# Shaping a nanobody against RsiW

A tyrosine on a helix of RsiW, the anti-sigma-W factor from Paenibacillus, is the landmark of our site: both CDR1 and CDR3 of the starting nanobody rest against it.

The target sequence: MSCEIIKDLLPLYHDEVCSAESVRLIEEHLEDCQACRMELDKFKATIPLPELEKINNRNEAAAMKRIVAVWRRSNVKWLTFGLLAATLLFGGYAGLSQWKIMKVSSNVIDVIEVNKLSDGRIAYHAKFTDGYDVNRIRYSMDGDGNFYLTPLRPVIKTKVLTERFSHLYDTLEHESYYYKEKYGQSAEITAIYFRTSGKDILIWKKGMELPAASPQFEAQFQPE

The starting binder: QLQLVESGGGLVQPGGSLRLSCAASGFDFRYYSMAWVRQPHGKGLEYIATIYYGRGPKWYSDSVKGRFTISRDNAKNTLYLQMNSLKPEDTAMYYCARLHLGPSDDEIDYKGQGTQVTVSS

The two are predicted to dock like this:
């Protein structure tokens, strides 16, 4: 195998693009030929002026990448913290404005009238005077037959614009129906109260003498 | 099972009239306040009329007051909406809604599938 042939193949050998057979022949020749070894070493040892500039550019680019990575990690941390904080503030506002957990005060509720309807039902009319509709009423009963209506507001109150539900018209029969539907059991009601953040307000108690309903009040409890 | 089935929707010209019906089943209709709500295409739900248990006030939104009439027949378990002097703005899907037992601001307990009302010339 002549040195001329091997020398022509050394660039390809250096770049690792020779066939396996060519590699074996070149390596065999390199064991015996110092001239070809020296020629191969020229390919390994050459550092052109553009290559030195490339090494400097790589070092600067690596430093730049580290600086950018630190800035990106710091910015991502602050963006993540900001998103978490915004989510918590929004979730807190949404929860406090939607969750009806606050009892109303006793001065908000005005029991207008309690009457006996012509069919024997006991009916009442109450008004909420705080400028809000009736939001939610929690129903409960104790062991003595006392039925409690607990009007509830959200912590963050929104003004009611329509007064659509600022009045409550109801009957004892209807409240018994509510309790049965919600809790699956009937109970005899002996008294009805509004439960407030202050004192409870009596609506009706068994044995209480009631006026007969006017025709106008009676009409509130009849289908059209 | 609990059902609200709306009917009576359709295509009508401006100034025309329609009567919507809602057949209720699976619950004691007498004890529930009822409403009609509508949803114009691509918009949110709008309350248009409510009728209280025990003949409490009927309520109408300002957009329909004087033109629409809500009524109920407890013997037939049916809610009605008479719509007169219809406008193109009244075009929407109309839903029968059962309200939560008692007055409440989170009020829709169950809503039907709806009936389409289209007002166009």
């Amino acid at each position: 195998m002549s040195c001329e042939i091997i020398k022509d193949l050394l660039p390809l050998y250096h770049d690792e693009v020779c066939s396996a057979e060519s590699v074996r022949l070149i390596e065999e020749h390199l064991e015996d030929c110092q001239a070809c070894r020296m020629e191969l070493d020229k390919f390994k040892a050459t550092i052109p002026l553009p290559e030195l500039e490339k090494i400097n550019n790589r070092n600067e680019a690596a430093a730049m990448k580290r600086i950018v990575a630190v800035w990106r990690r710091s910015n991502v941390k602050w963006l993540t913290f900001g998103l978490l904080a915004a989510t918590l503030l929004f979730g807190g506002y949404a929860g406090l404005s939607q969750w009806k957990i606050m009892k109303v005060s006793s001065n908000v509720i005005d029991v207008i009238e309690v009457n006996k309807l012509s069919d024997g039902r006991i009916a009442y009319h109450a008004k909420f005077t705080d400028g809000y509709d009736v939001n939610r009423i929690r129903y409960s009963m104790d062991g003595d037959g006392n039925f409690y209506l607990t009007p509830l507001r959200p912590v963050i109150k929104t003004k009611v614009l329509t007064e659509r539900f600022s009045h409550l018209y109801d009957t004892l029969e209807h409240e018994s129906y509510y309790y049965k539907e919600k809790y699956g059991q009937s109970a005899e009601i002996t008294a009805i109260y509004f439960r407030t953040s202050g004192k409870d307000i009596l609506i009706w108690k068994k044995g209480m003498e009631l006026p007969a309903a006017s025709p106008q009040f009676e009409a509130q409890f009849q289908p059209e | 099972q609990l059902q609200l089935v709306e009917s009576g929707g359709g295509l009508v010209q401006p100034g025309g009239s329609l009567r919507l019906s809602c057949a209720a089943s699976g619950f004691d209709f007498r004890y529930y306040s009822m409403a009609w709500v509508r949803q114009p295409h691509g918009k949110g739900l709008e309350y248009i009329a409510t009728i209280y248990y025990g003949r409490g006030p009927k309520w109408y939104s300002d957009s329909v007051k004087g033109r629409f009439t809500i009524s109920r027949d407890n013997a037939k378990n049916t809610l009605y909406l008479q719509m007169n002097s219809l406008k193109p703005e009244d075009t929407a899907m109309y839903y029968c809604a059962r309200l939560h037992l008692g007055p409440s601001d989170d009020e829709i307990d169950y809503k039907g599938q709806g009936t389409q009302v289209t007002v166009s010339s």

All structures here, and all calls on whether binding rises, falls or holds, are computed rather than measured. Numbering runs sequentially along each chain, not by an antibody scheme. Each mutant is built on and compared with the reference, the best design so far.

## CDR1 and CDR2 against the helix and strand

Binder D28 lies against our landmark, target Y177. Introducing D28E leaves predicted affinity about unchanged. The longer acid keeps that contact, and binder R30 gains a salt bridge to target E173, with no evident benefit. The reference stays.

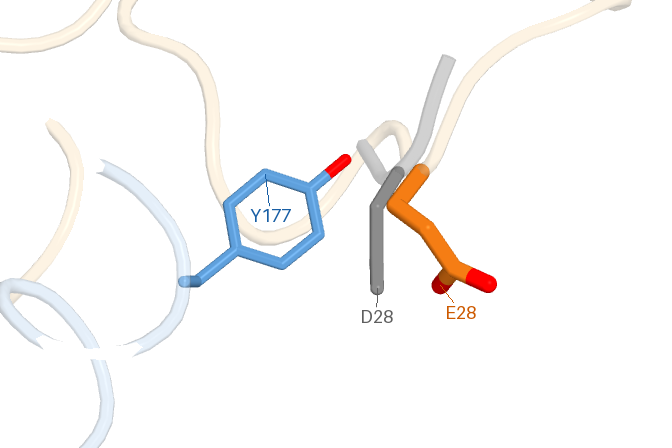
D28E beside target Y177, with the old side chain gray, the new one orange and target residues blue. Each close-up shows one of several predicted models, with close polar atoms joined by dashes; a bond that most other predictions lack is treated as absent in the text.

Next comes Y52L/G54D/K58Y/G102Y. Binder Y52 rests on target Y169, G54 and G102 graze target Q222 and Y178 respectively, and K58 has no stable partner. If these swaps are introduced, the computed verdict is impairment, so they are dropped. The new Y58 and Y102 meet target F165 and Y178, but the binder shifts, and positions 52 and 57 both leave target Y169. No single swap can be blamed.

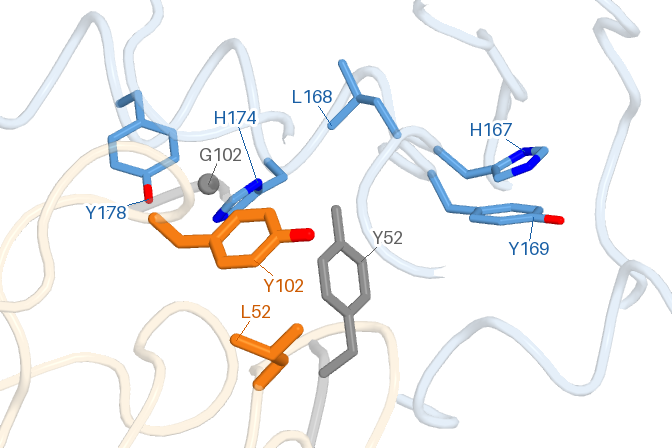
G102Y and Y52L with target L168, Y169, H174 and Y178.

Binder Y31 nestles among target E173, H174 and Y177, hydrogen bonding to E173 and, through its backbone, to H174. My read on Y31L, from the prediction: probably a loss in affinity. The mutant cannot be placed reliably on the target and is discarded. Perhaps a branched side chain cannot cover this helix face as a flat ring does.

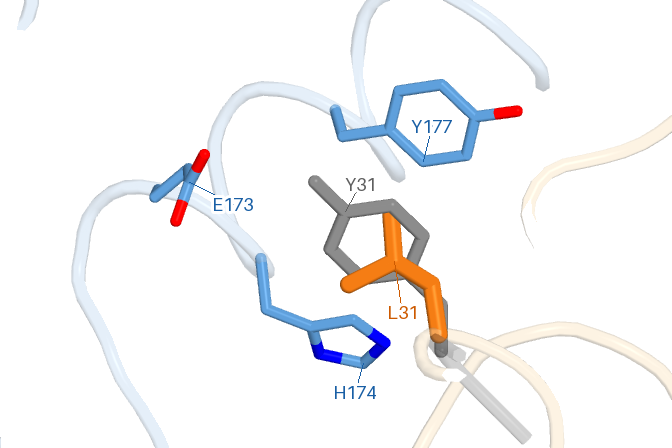
Y31L with target E173, H174 and Y177.

Y31T/Y32F/Y53F/P57A changes that same tyrosine along with binder Y32, which leans on target Y177; Y53, which hydrogen bonds to target T171 and touches H174; and P57, which sits on target Y169. Introducing the set sharply decreases predicted affinity, and the reference stands. No dependable binding geometry emerges, so contacts cannot explain the loss, though removing the ring at 31 plausibly contributes.

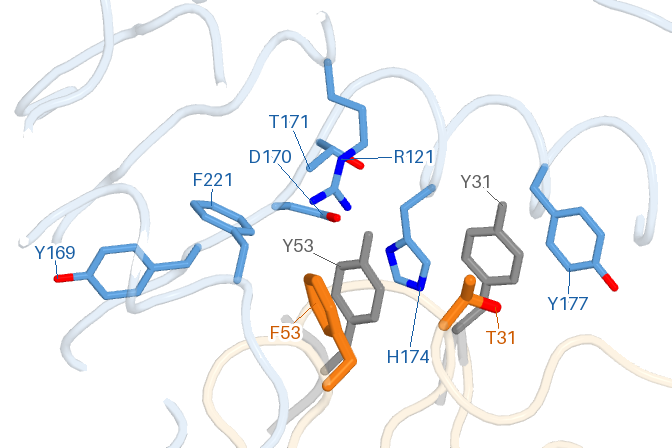
Y53F and Y31T with target Y169, D170, T171, H174 and Y177.

Y52Q alone replaces the binder ring lying on target Y169. If it is introduced, the expected result is weaker binding, so Y52 stays. The glutamine finds no lasting partner, and binder Y47 loses target R164. Like leucine before it, it seems a poor substitute for ring-against-ring packing in this pose.

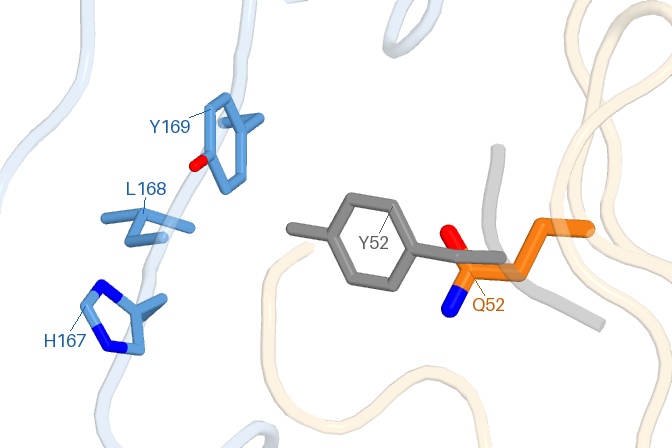
Y52Q with target H167, L168 and Y169.

## CDR2 and the target's C-terminal end

Binder G54 only brushes target Q222. My read on G54T: probably a gain in modelled affinity, and this mutant becomes the reference. T54 settles against target F221, although binder Y47 loses target R164. In this background, a small side chain likely supplies packing that glycine cannot.

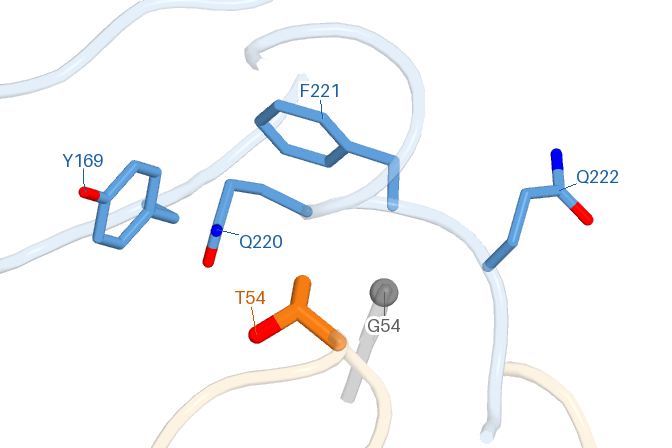
G54T with target Y169, Q220, F221 and Q222.

Now consider T54V/R55G/S104L. Binder T54 touches target F221; R55 has a backbone hydrogen bond with target Q220 and a salt bridge to E224; and S104, in CDR3, skims target N135 and F165. Introducing these swaps increases predicted affinity, and all are carried forward. V54 keeps target F221, G55 gives up the arginine's bonds, and L104 reaches target I137. The new hydrophobic contact may outweigh a salt bridge at the chain's end, but no swap is tested alone.

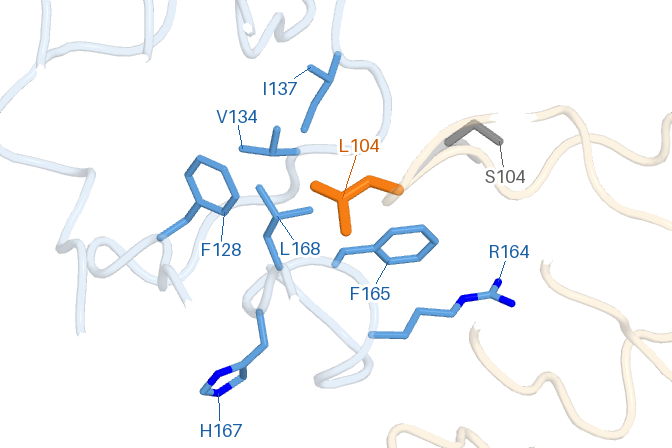
S104L with target F128, V134, I137, F165 and L168.

## From the helix to the C-terminal end

D28E returns in this new background, where binder D28 still touches target Y177. If it is introduced, the computed verdict is no real change, and it is not kept. E28 holds the contact and binder R30 again pairs with target E173. Binder Y53 and L101 gain target T171 and H174 respectively, while K58 loses target E224. Extra contacts need not mean a better design.

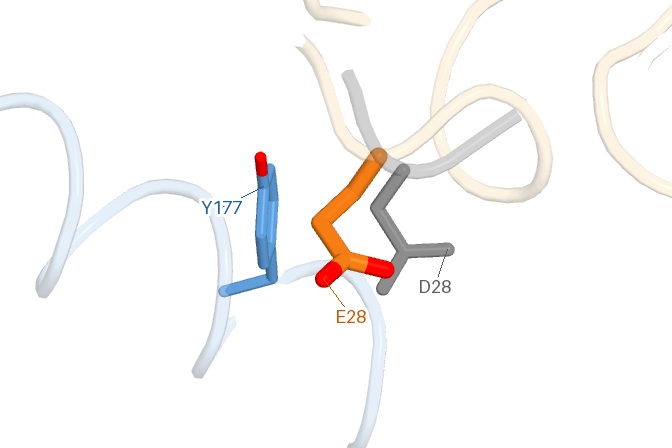
D28E next to target Y177.

In D28E/Y31F/V54T/P57Q, the outgoing D28 and Y31 lie on the target helix, V54 on target F221 and P57 on target Y169. My read on the prediction: probably a gain in affinity, making this the new reference. F31 keeps the ring packing without the hydroxyl's bond to target E173, which now pairs with binder R30. T54 hydrogen bonds to the target backbone at Q220 and Q222, while Q57 stays on target Y169 and bonds to Q220's side chain and backbone. This polar network may help, though the credit cannot be divided.

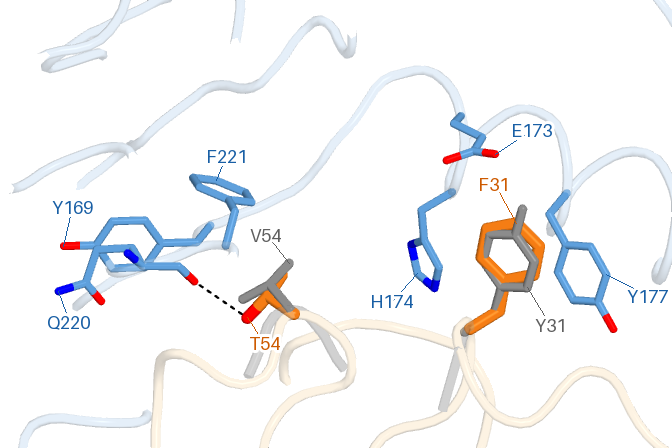
Y31F and V54T with target E173, H174, Y177, Q220 and F221.

T54G removes the binder side chain that touches target F221 and bonds to the Q220 backbone. Introducing it leaves expected affinity essentially unchanged, and T54 stays. G54 retains the backbone bond with target Q222; binder Q57 loses its bonds to target Q220, while K58 gains a backbone bond to target R164. Threonine's earlier advantage apparently depends on its surroundings, and the Q220 bonds look dispensable here.

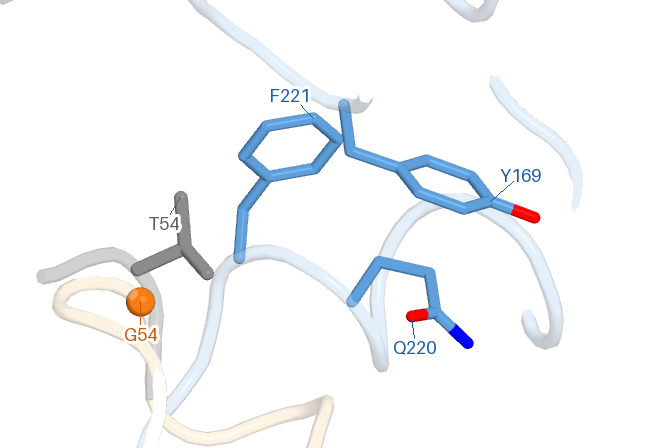
T54G with target Y169, Q220 and F221.

## The helix face and the CDR3 contacts

Take F31S/Y52Q/L101Y. Binder F31 covers target E173, H174 and Y177, Y52 now just grazes target R164, and L101 lies along target Y177, Y178 and E181. If these swaps are introduced, the predicted verdict is severe impairment, and none is kept. Y101 reaches target Y139 and H174, and Q52 finds target F165. But S31 no longer packs against target E173 or H174, and binder Y32 and Q57 come off target Y177 and Y169. The missing ring at 31 is again a suspect, as is the added bulk at 101.

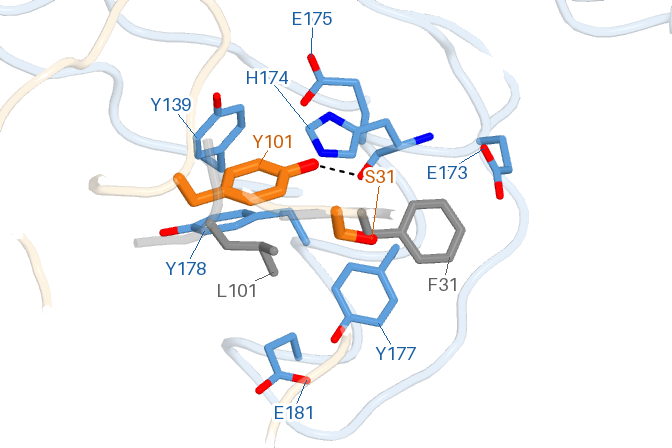
L101Y and F31S with target Y139, E173, H174, Y177, Y178 and E181.

Binder Y32 leans on target Y177. My read on Y32H: probably no real difference in computed affinity, so the reference holds. H32 hydrogen bonds to the same tyrosine, suggesting that a polar contact can stand in for packing here.

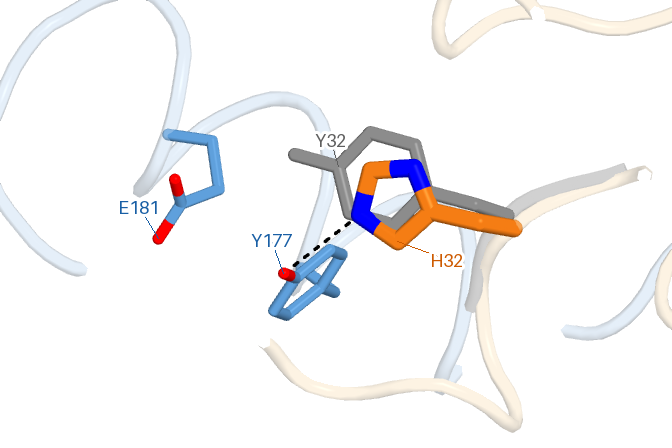
Y32H with target Y177 and E181.

F31Y/T54V/D106I alters binder F31 on the target helix, T54 against target Q220 to Q222, and D106, which only skims target F165. Introducing it decreases predicted affinity, and it is set aside. Y31 regains its bond to target E173 and I106 rests on target F165, but the hydrogen bonds from binder positions 54 and 57 disappear. The Q220 bonds were also lost harmlessly with T54G, so the Q222 backbone bond or the changes at 31 and 106 may matter more.

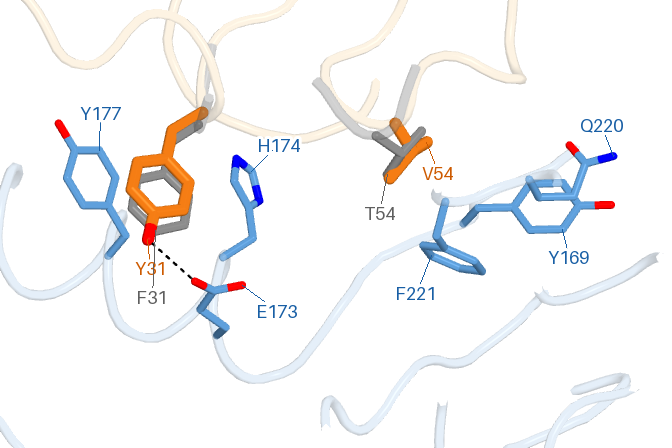
F31Y and T54V with target E173, H174, Y177, Q220 and F221.

R30G/Y32K/L104D replaces the binder's partners for target E173, Y177 and I137, respectively. If it is introduced, the modelled verdict is a large loss of binding, and the reference is retained. K32 forms a salt bridge with target E181, but G30 has no stable contact and D104 merely brushes target R136. Binder P103 also loses target L168, and Q57 its bonds to target Q220. A charge is probably unwelcome at the hydrophobic patch, though the other swaps may share the blame.

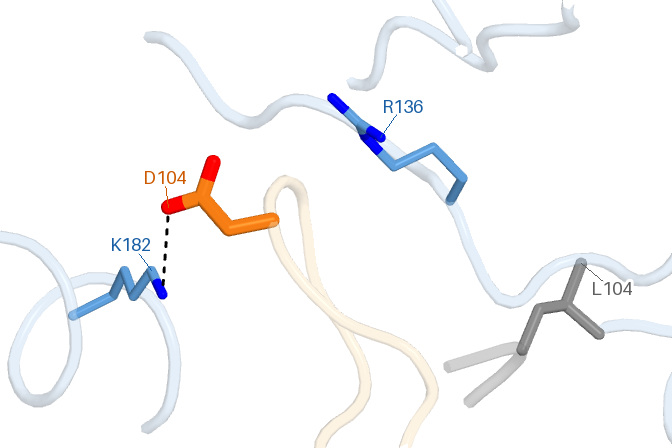
L104D with target R136 and K182, the old binder overlaid on the new pose.

## The whole interface

The best design is the reference produced by D28E/Y31F/V54T/P57Q. Relative to the start it carries D28E/Y31F/G54T/R55G/P57Q/S104L, and it is predicted to bind far better.

Its sequence: QLQLVESGGGLVQPGGSLRLSCAASGFEFRFYSMAWVRQPHGKGLEYIATIYYTGGQKWYSDSVKGRFTISRDNAKNTLYLQMNSLKPEDTAMYYCARLHLGPLDDEIDYKGQGTQVTVSS

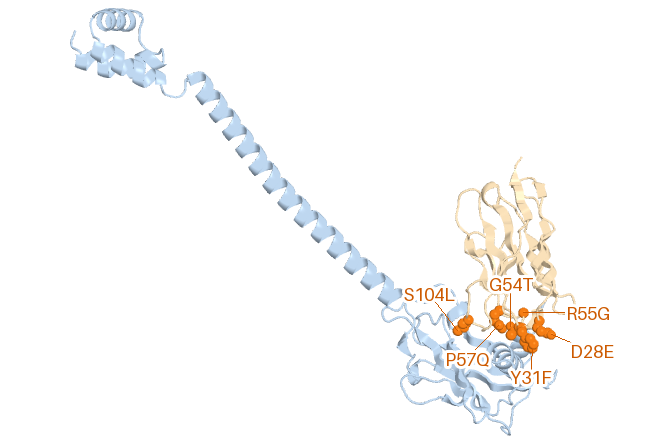
The final complex, with the target pale blue, the binder pale orange and side chains that differ from the start as orange spheres.

What does RsiW want from a binder? The predictions favor an aromatic ring at binder position 31, hydroxyl optional, against target E173, H174 and Y177. Beside it, 28 accepts either acid and 32 either tyrosine or histidine. In CDR3, the favored design is nonpolar where it meets the target: L101 on the helix, P103 on target Y139 and L168, and L104 on target I137. In CDR2, it has Y53 bonding to target D170 and T171, Q57 on target Y169, and a small residue at 54, where threonine matches or beats glycine near target F221.

The predictions argue against removing the ring at 31 or, at least in the starting pose, at 52. More tentatively, since the evidence comes from combined swaps, they disfavor a charge at 104 and a bulkier residue at 101.